The starting design is an 89-residue minibinder that lays its third strand alongside a strand of the target, an N-acetyltransferase from Bacillota, with neighbouring strands and a helix completing the interface. All structures and binding outcomes here are computational predictions, and none has been measured experimentally.

Target sequence, possibly one domain of the protein: MNIVYEENNKRVAAYDGENLIGESKYNEFNDIWAANHTFVEPEYKGKGIAKQMLVTLVDAARQKGKKIRPICPFIKDQFEKNEGWSDVKYSGR

Starting binder sequence: GDEEIAEKLVKIYKEAKDDEEKVEKMGKILKKRFGADVEPDDGAIVIYAKSRKDFKKLENFVEESGSEELLELYENGDIIVADDYSENQ

Co-folded model of the target and the binder:
Amino acid sequence: MNIVYEENNKRVAAYDGENLIGESKYNEFNDIWAANHTFVEPEYKGKGIAKQMLVTLVDAARQKGKKIRPICPFIKDQFEKNEGWSDVKYSGR
Amino acid sequence: GDEEIAEKLVKIYKEAKDDEEKVEKMGKILKKRFGADVEPDDGAIVIYAKSRKDFKKLENFVEESGSEELLELYENGDIIVADDYSENQ
Repeated sequence: MNIVYEENNKRVAAYDGENLIGESKYNEFNDIWAANHTFVEPEYKGKGIAKQMLVTLVDAARQKGKKIRPICPFIKDQFEKNEGWSDVKYSGR
Repeated sequence: GDEEIAEKLVKIYKEAKDDEEKVEKMGKILKKRFGADVEPDDGAIVIYAKSRKDFKKLENFVEESGSEELLELYENGDIIVADDYSENQ
């Protein structure tokens, strides 16, 4: 299992070998990443892949000085549960 | 077609008195056309697709409708297309 930040695709992708089996995409508006799309193949659900992709996305945002605007309900829930990500959370206007 | 629907959404967006009215009126159209729900989110109007297939249809619609005003709202982040993914464990 390989989880990779793909800057040119504006996503974090999860691969099983060469097969794309999950992605966490964002739309970029200046220094804000609107995290609006999460997908994991049904056969791969229940393995924590969506959270692992989010951890990778948070790390990428930190390295690039970006803030994440949680849009997807999964990502909103994860940001509510993890106060350690407050430094990368876009909280409003 | 899609351009007429897009211009109707833009007219509602510009003329609505508040986010509640935008959500109600735009929501009726988007539910009928795409099965999507609409919510306000901190100054944006978010269109929530109910499937990955519908997410892709909605992205294509906002990008390719023929309405320059809808495209501008989308590119500025005033209107956001999203899915409603949740962990289903």

On that third strand, binder Asp83 pairs with the backbone of target Asn36, and binder Tyr85 rests against target Thr38, Val40, Lys45, Ala50 and Phe74. Binder Asp41 forms salt bridges with target Arg69 and Lys76. Each step mutates the best design so far, called the reference.

The first step makes Ala44Glu and Glu75Gln, and predicted affinity falls. Glu44, on the binder's second strand, gains a salt bridge to target Arg69, while helical position 75 still only grazes target Phe29. However, binder Asp42 loses its backbone hydrogen bond to Arg69, and binder Val46 leaves target Ile71. The new charge pair may cost more than it supplies.

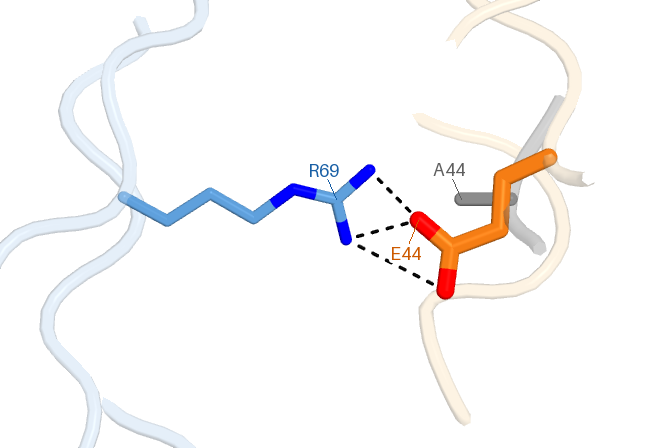
Ala44Glu beside target Arg69, with the old side chain in gray, the new one in orange and the target in blue. Here and below, any dashes link polar atoms that lie close in one sampled model; the text goes by what most predictions agree on, which may be fewer bonds.

Phe55Gln with Asp83Ser comes out behind in the prediction. Gln55, on the binder's third helix, keeps contact with target His37 and adds a hydrogen bond to it. Ser83 retains the backbone pairing but gives up the aspartate's hydrogen bond and packing with His37. Poorer coverage of this histidine may explain the result.

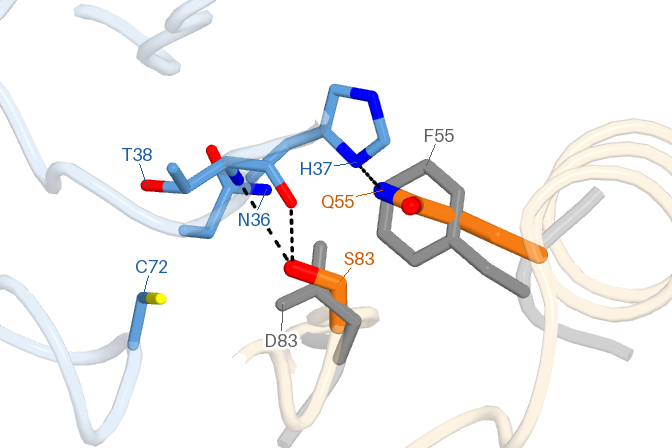
Asp83Ser and Phe55Gln with target Asn36, His37 and Thr38.

Glu75Asn and Tyr85Asp together bring a predicted gain and become the reference. Asn75 remains marginal to target Phe29. Asp85 trades the tyrosine's broad packing for backbone hydrogen bonds with target Thr38 and Val40, contact with Phe39 and a salt bridge to Lys45. Binder Asp84 also settles against target Cys72 and bonds to the backbone of Phe74. The smaller residue appears to let the two strands pair further along their length.

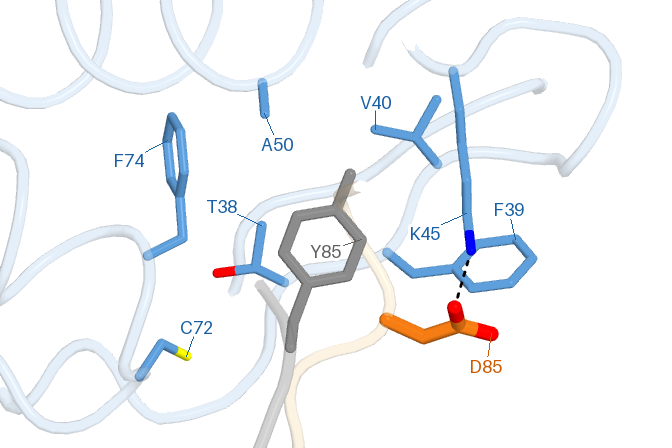
Tyr85Asp among target Thr38, Phe39, Val40, Lys45 and Phe74.

Combining Phe55Leu with Asp85Glu yields a poorer predicted binder. Leu55 still touches target His37, and Glu85 preserves the strand pairing, but the salt bridge to target Lys45 disappears, as does that between binder Arg52 and target Glu23. Glutamate keeps the charge, but its extra carbon may misplace it.

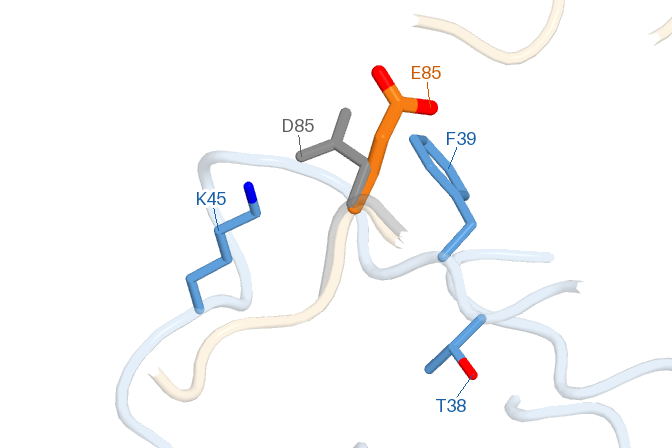
Asp85Glu near target Thr38, Phe39 and Lys45.

With Phe55Leu and Asp84Glu, predicted affinity falls steeply. Leu55 again contacts target His37. Glu84 merely brushes target Pro73, losing the aspartate's fit against Cys72 and its bond to the Phe74 backbone, and binder Asp85 unpairs from the target strand. A new salt bridge from binder Asp78 to target Arg93 does not compensate. The longer side chain probably fits poorly here.

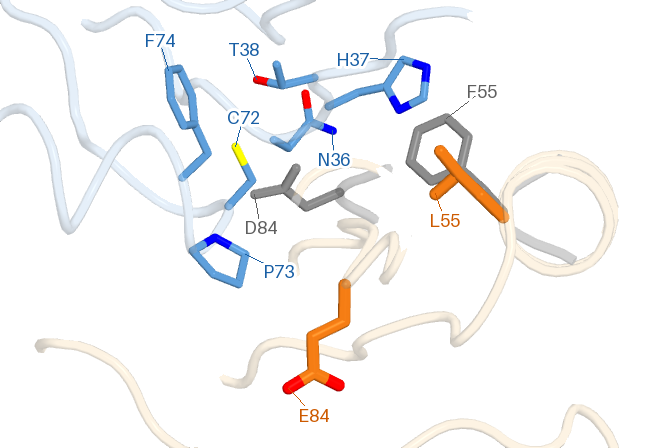
Asp84Glu and Phe55Leu with target His37, Cys72, Pro73 and Phe74.

The step introducing Tyr48Met and Leu58Val comes out ahead in the prediction, and both mutations are kept. On the binder's second strand, Tyr48 had bonded to the backbone of target Ile71 and leaned on Pro73, whereas Met48 only skims them. Helical position 58 has no steady target contact before or after. The contacts do not explain this gain.

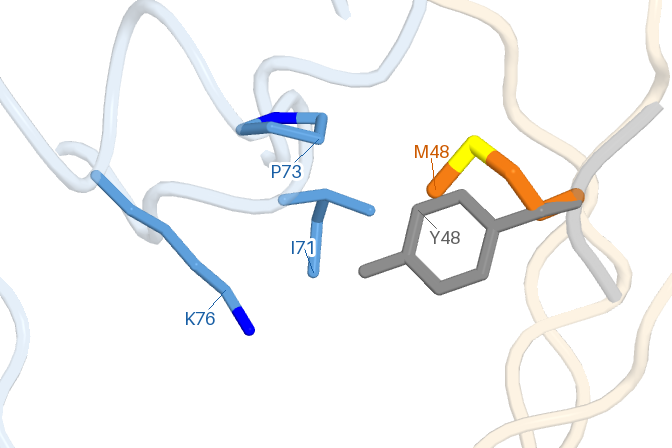
Tyr48Met near target Ile71, Pro73 and Lys76.

Gly1Ser with Asp83Ser leaves predicted affinity about level, so the reference stands. The binder's first residue makes no lasting contact with the target. Ser83 maintains the backbone pairing with target Asn36 and Thr38 and the hydrogen bond to His37, though it packs less. Binder Arg52 now lies near the like charge of target Arg11.

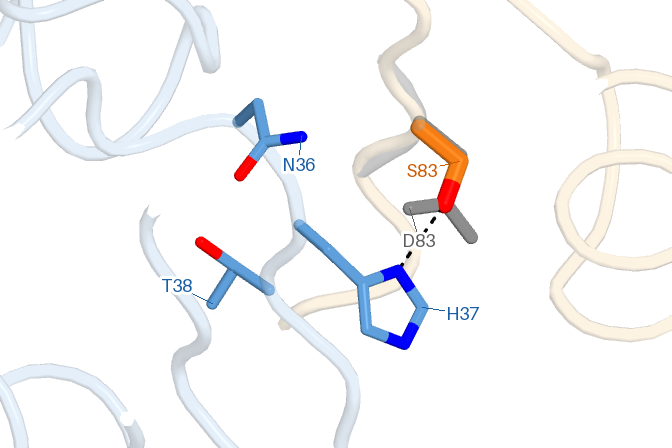
Asp83Ser beside target Asn36, His37 and Thr38.

Asp42Asn and Asp85Tyr produce a large predicted loss. Asn42, in a binder loop, keeps the backbone bond to target Arg69. The restored tyrosine recovers its broad packing but forfeits the strand pairing and the salt bridge to target Lys45, while binder Asp84 loses its hold on target Cys72 and Phe74. This supports the inference that pairing is worth more here than aromatic bulk.

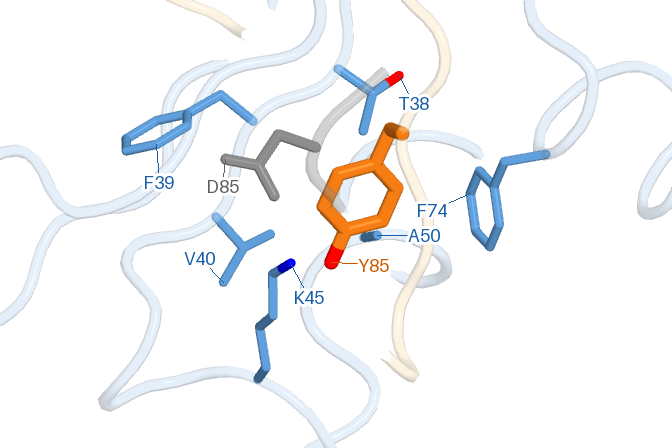
Asp85Tyr among target Thr38, Phe39, Val40, Lys45, Ala50 and Phe74.

Ile80Phe and Asp83Ser make no appreciable difference to the prediction and are not retained. On the third strand, Phe80 extends the isoleucine's contact with target Ile71 to Phe29, Ala34 and Arg69. Ser83 behaves as before, and binder Arg52 again approaches target Arg11. A wider contact surface evidently does not guarantee a predicted gain.

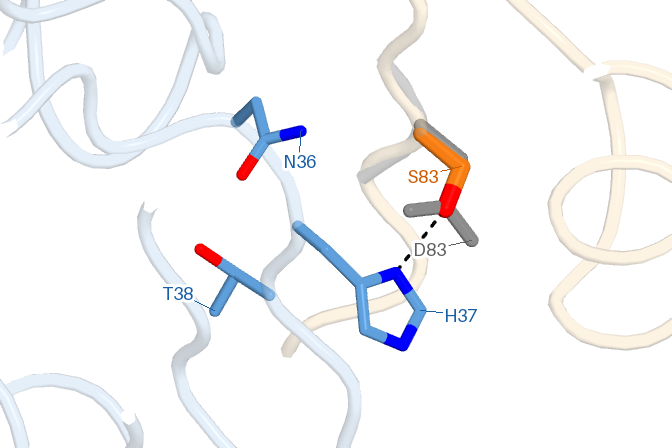
Asp83Ser against target Asn36, His37 and Thr38.

When Arg52His accompanies Asp83Ser, predicted affinity rises, and this design becomes the reference. His52, on the third helix, gives up the salt bridge to target Glu23 but hydrogen-bonds to His37 and still packs against it and Phe39. Binder Glu59 gains a salt bridge to target Lys25, and binder Met48 and Asp84 close onto target Pro73 and Phe74, respectively. Ser83 brought no gain in its earlier pairings, which points to the histidine or the combination, perhaps partly through avoiding repulsion from target Arg11.

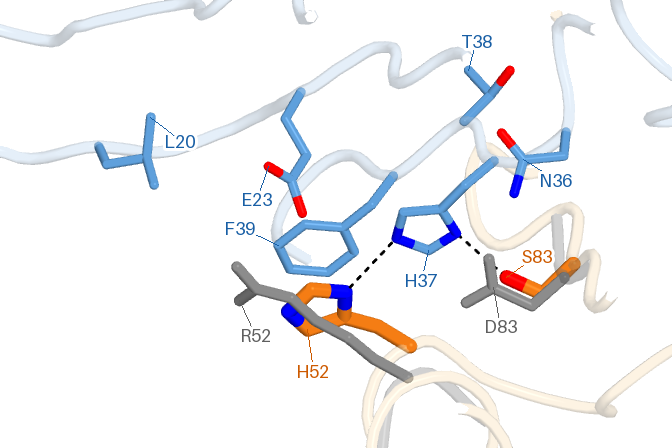
Arg52His and Asp83Ser with target Glu23, Asn36, His37, Thr38 and Phe39.

The design carrying Asp85Trp and Glu87Ala is much less likely to bind, by the model. Trp85 lies against target Thr38 and Phe39 without the backbone bonds or the Lys45 salt bridge, and binder Ser83 and Asp84 lose hydrogen bonds too. In the following loop, Ala87 picks up contact with target Ala50. As with tyrosine, a large ring seems to obstruct strand pairing.

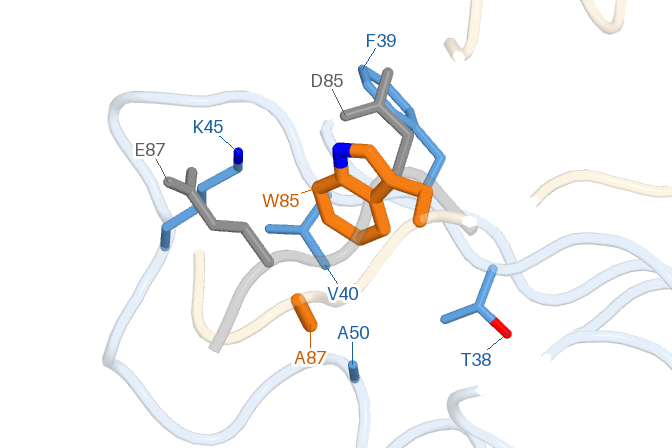
Asp85Trp and Glu87Ala near target Thr38, Phe39, Val40, Lys45 and Ala50.

Gly77Tyr with Val81Asn comes out far behind in the prediction. Tyr77 adds packing against target Asn27, Glu28 and Phe29 and a bond to the Glu28 backbone. Asn81 keeps the backbone bond to target Asn36, but binder Glu59 parts from target Lys25. These contacts hardly account for so large a drop; replacing a flexible loop glycine and a strand-favoring valine may strain the binder itself.

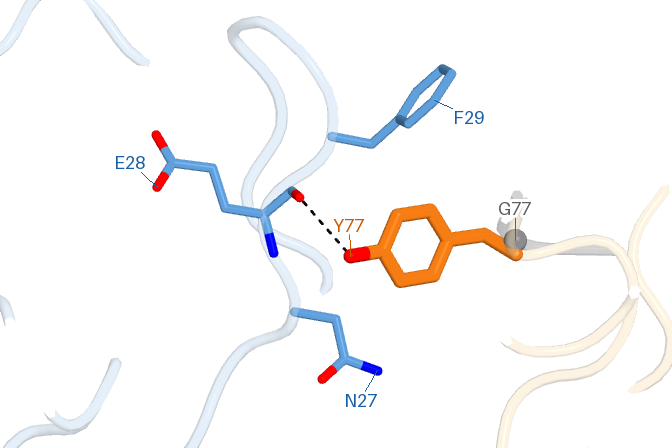
Gly77Tyr beside target Asn27, Glu28 and Phe29.

A predicted loss follows Glu39Ile and Asp85Glu. Position 39, on the binder's first strand, gives up a glancing contact with target Lys76. Glu85 again pairs with the target backbone but misses Lys45, and binder Ser86 replaces Asp84 against target Phe74. The repeated absence of the salt bridge suggests that aspartate has the more suitable length.

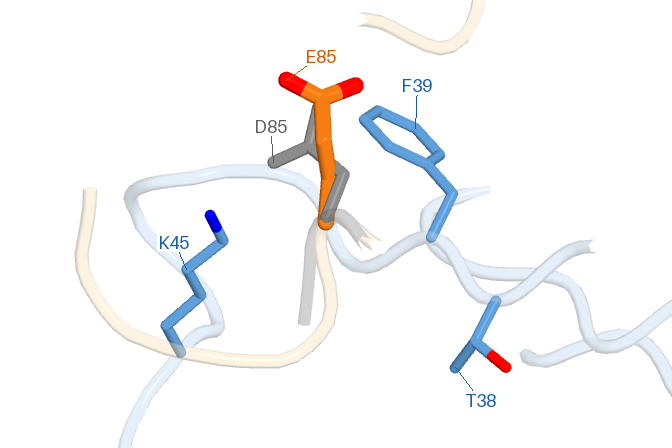
Asp85Glu with target Thr38, Phe39 and Lys45.

Phe55Ser paired with Asn76Leu gives a poorer predicted binder. The small serine scarcely reaches target His37, and the bridge from binder Glu59 to target Lys25 is lost. Position 76, on the fourth helix, stays at the fringe of target Phe29. Removing the ring that rested on His37 is a plausible cause.

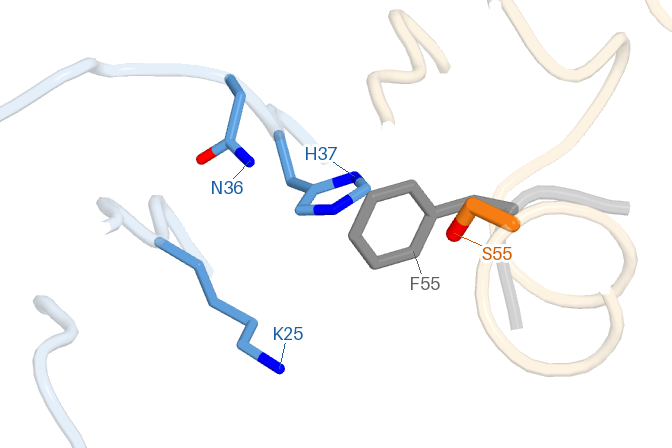
Phe55Ser near target Lys25, Asn36 and His37.

Under His52Lys and Phe55Leu, predicted affinity falls sharply. Lys52 restores a salt bridge to target Glu23 but loses the hydrogen bond to His37 and the contact with Phe39. Leu55 still touches His37, while binder Glu59 and Asp84 lose contact with target Lys25 and Phe74, respectively. This patch seems better served by rings than by a charge pair with Glu23.

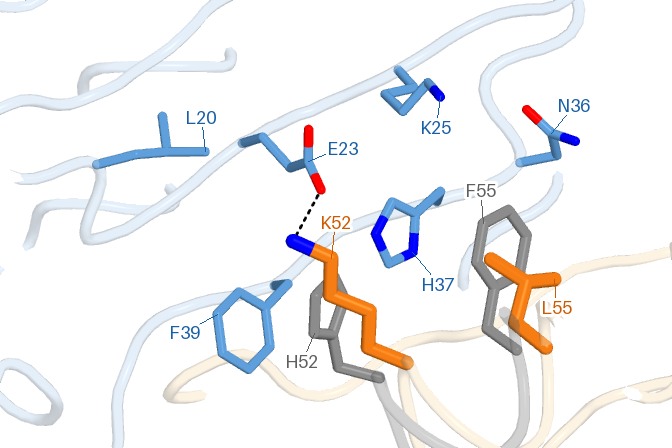
His52Lys and Phe55Leu with target Glu23, Lys25, His37 and Phe39.

Ser86Gln and Glu87Gln, both in the loop after the third strand, come out behind in the prediction. Gln86 reaches beyond target Thr38 to Val40, Ala50 and Phe74, and Gln87 remains peripheral to target Lys45. Binder Asp84 slips off target Cys72, so the added bulk may disturb its seating.

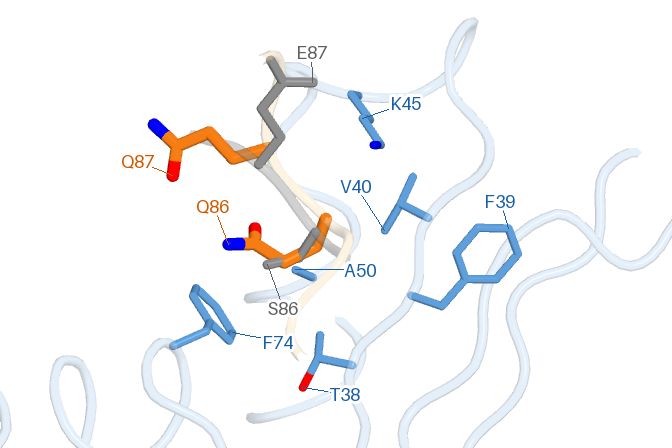
Ser86Gln and Glu87Gln near target Thr38, Val40, Lys45, Ala50 and Phe74.

The best design overall is the reference established by Arg52His and Asp83Ser, which also carries Tyr48Met, Leu58Val, Glu75Asn and Tyr85Asp. It comes out far ahead of the start in the prediction, with a confidently modelled interface.

Final binder sequence: GDEEIAEKLVKIYKEAKDDEEKVEKMGKILKKRFGADVEPDDGAIVIMAKSHKDFKKVENFVEESGSEELLELYNNGDIIVASDDSENQ

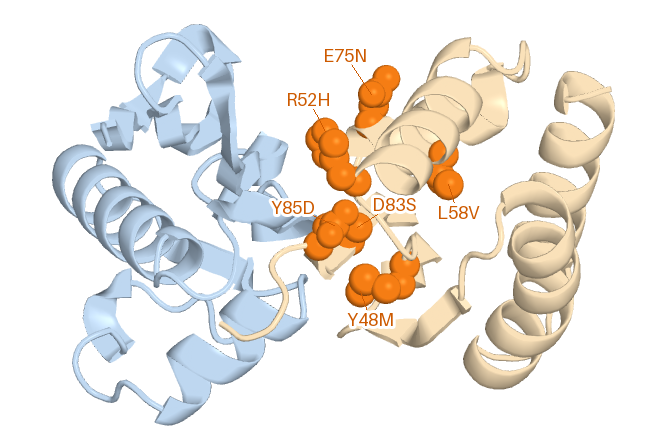
The final complex, with the target in pale blue, the binder in pale orange and side chains that differ from the start as orange spheres.

Against this target, the predictions favor a binder strand that pairs with the backbone of target Asn36, Thr38 and Val40 and carries short side chains. Serine or aspartate serves at binder position 83. Aspartate is preferred at 84, against target Cys72, Pro73 and Phe74, and at 85, where it reaches target Lys45. On the adjoining helix, binder His52 and Phe55 cover target His37, and binder Glu59 meets target Lys25. Binder Asp41 engages target Arg69 and Lys76, while nonpolar residues at binder positions 46, 48 and 80 cover target Ile71 and Pro73.

Because mutations were tested in pairs, these individual preferences remain inferences. The predictions argue against aromatic residues at binder position 85, glutamate at 84 or 85, and replacing Phe55, and more generally against extra packing or salt bridges that come at the expense of the strand pairing or the contacts around target His37.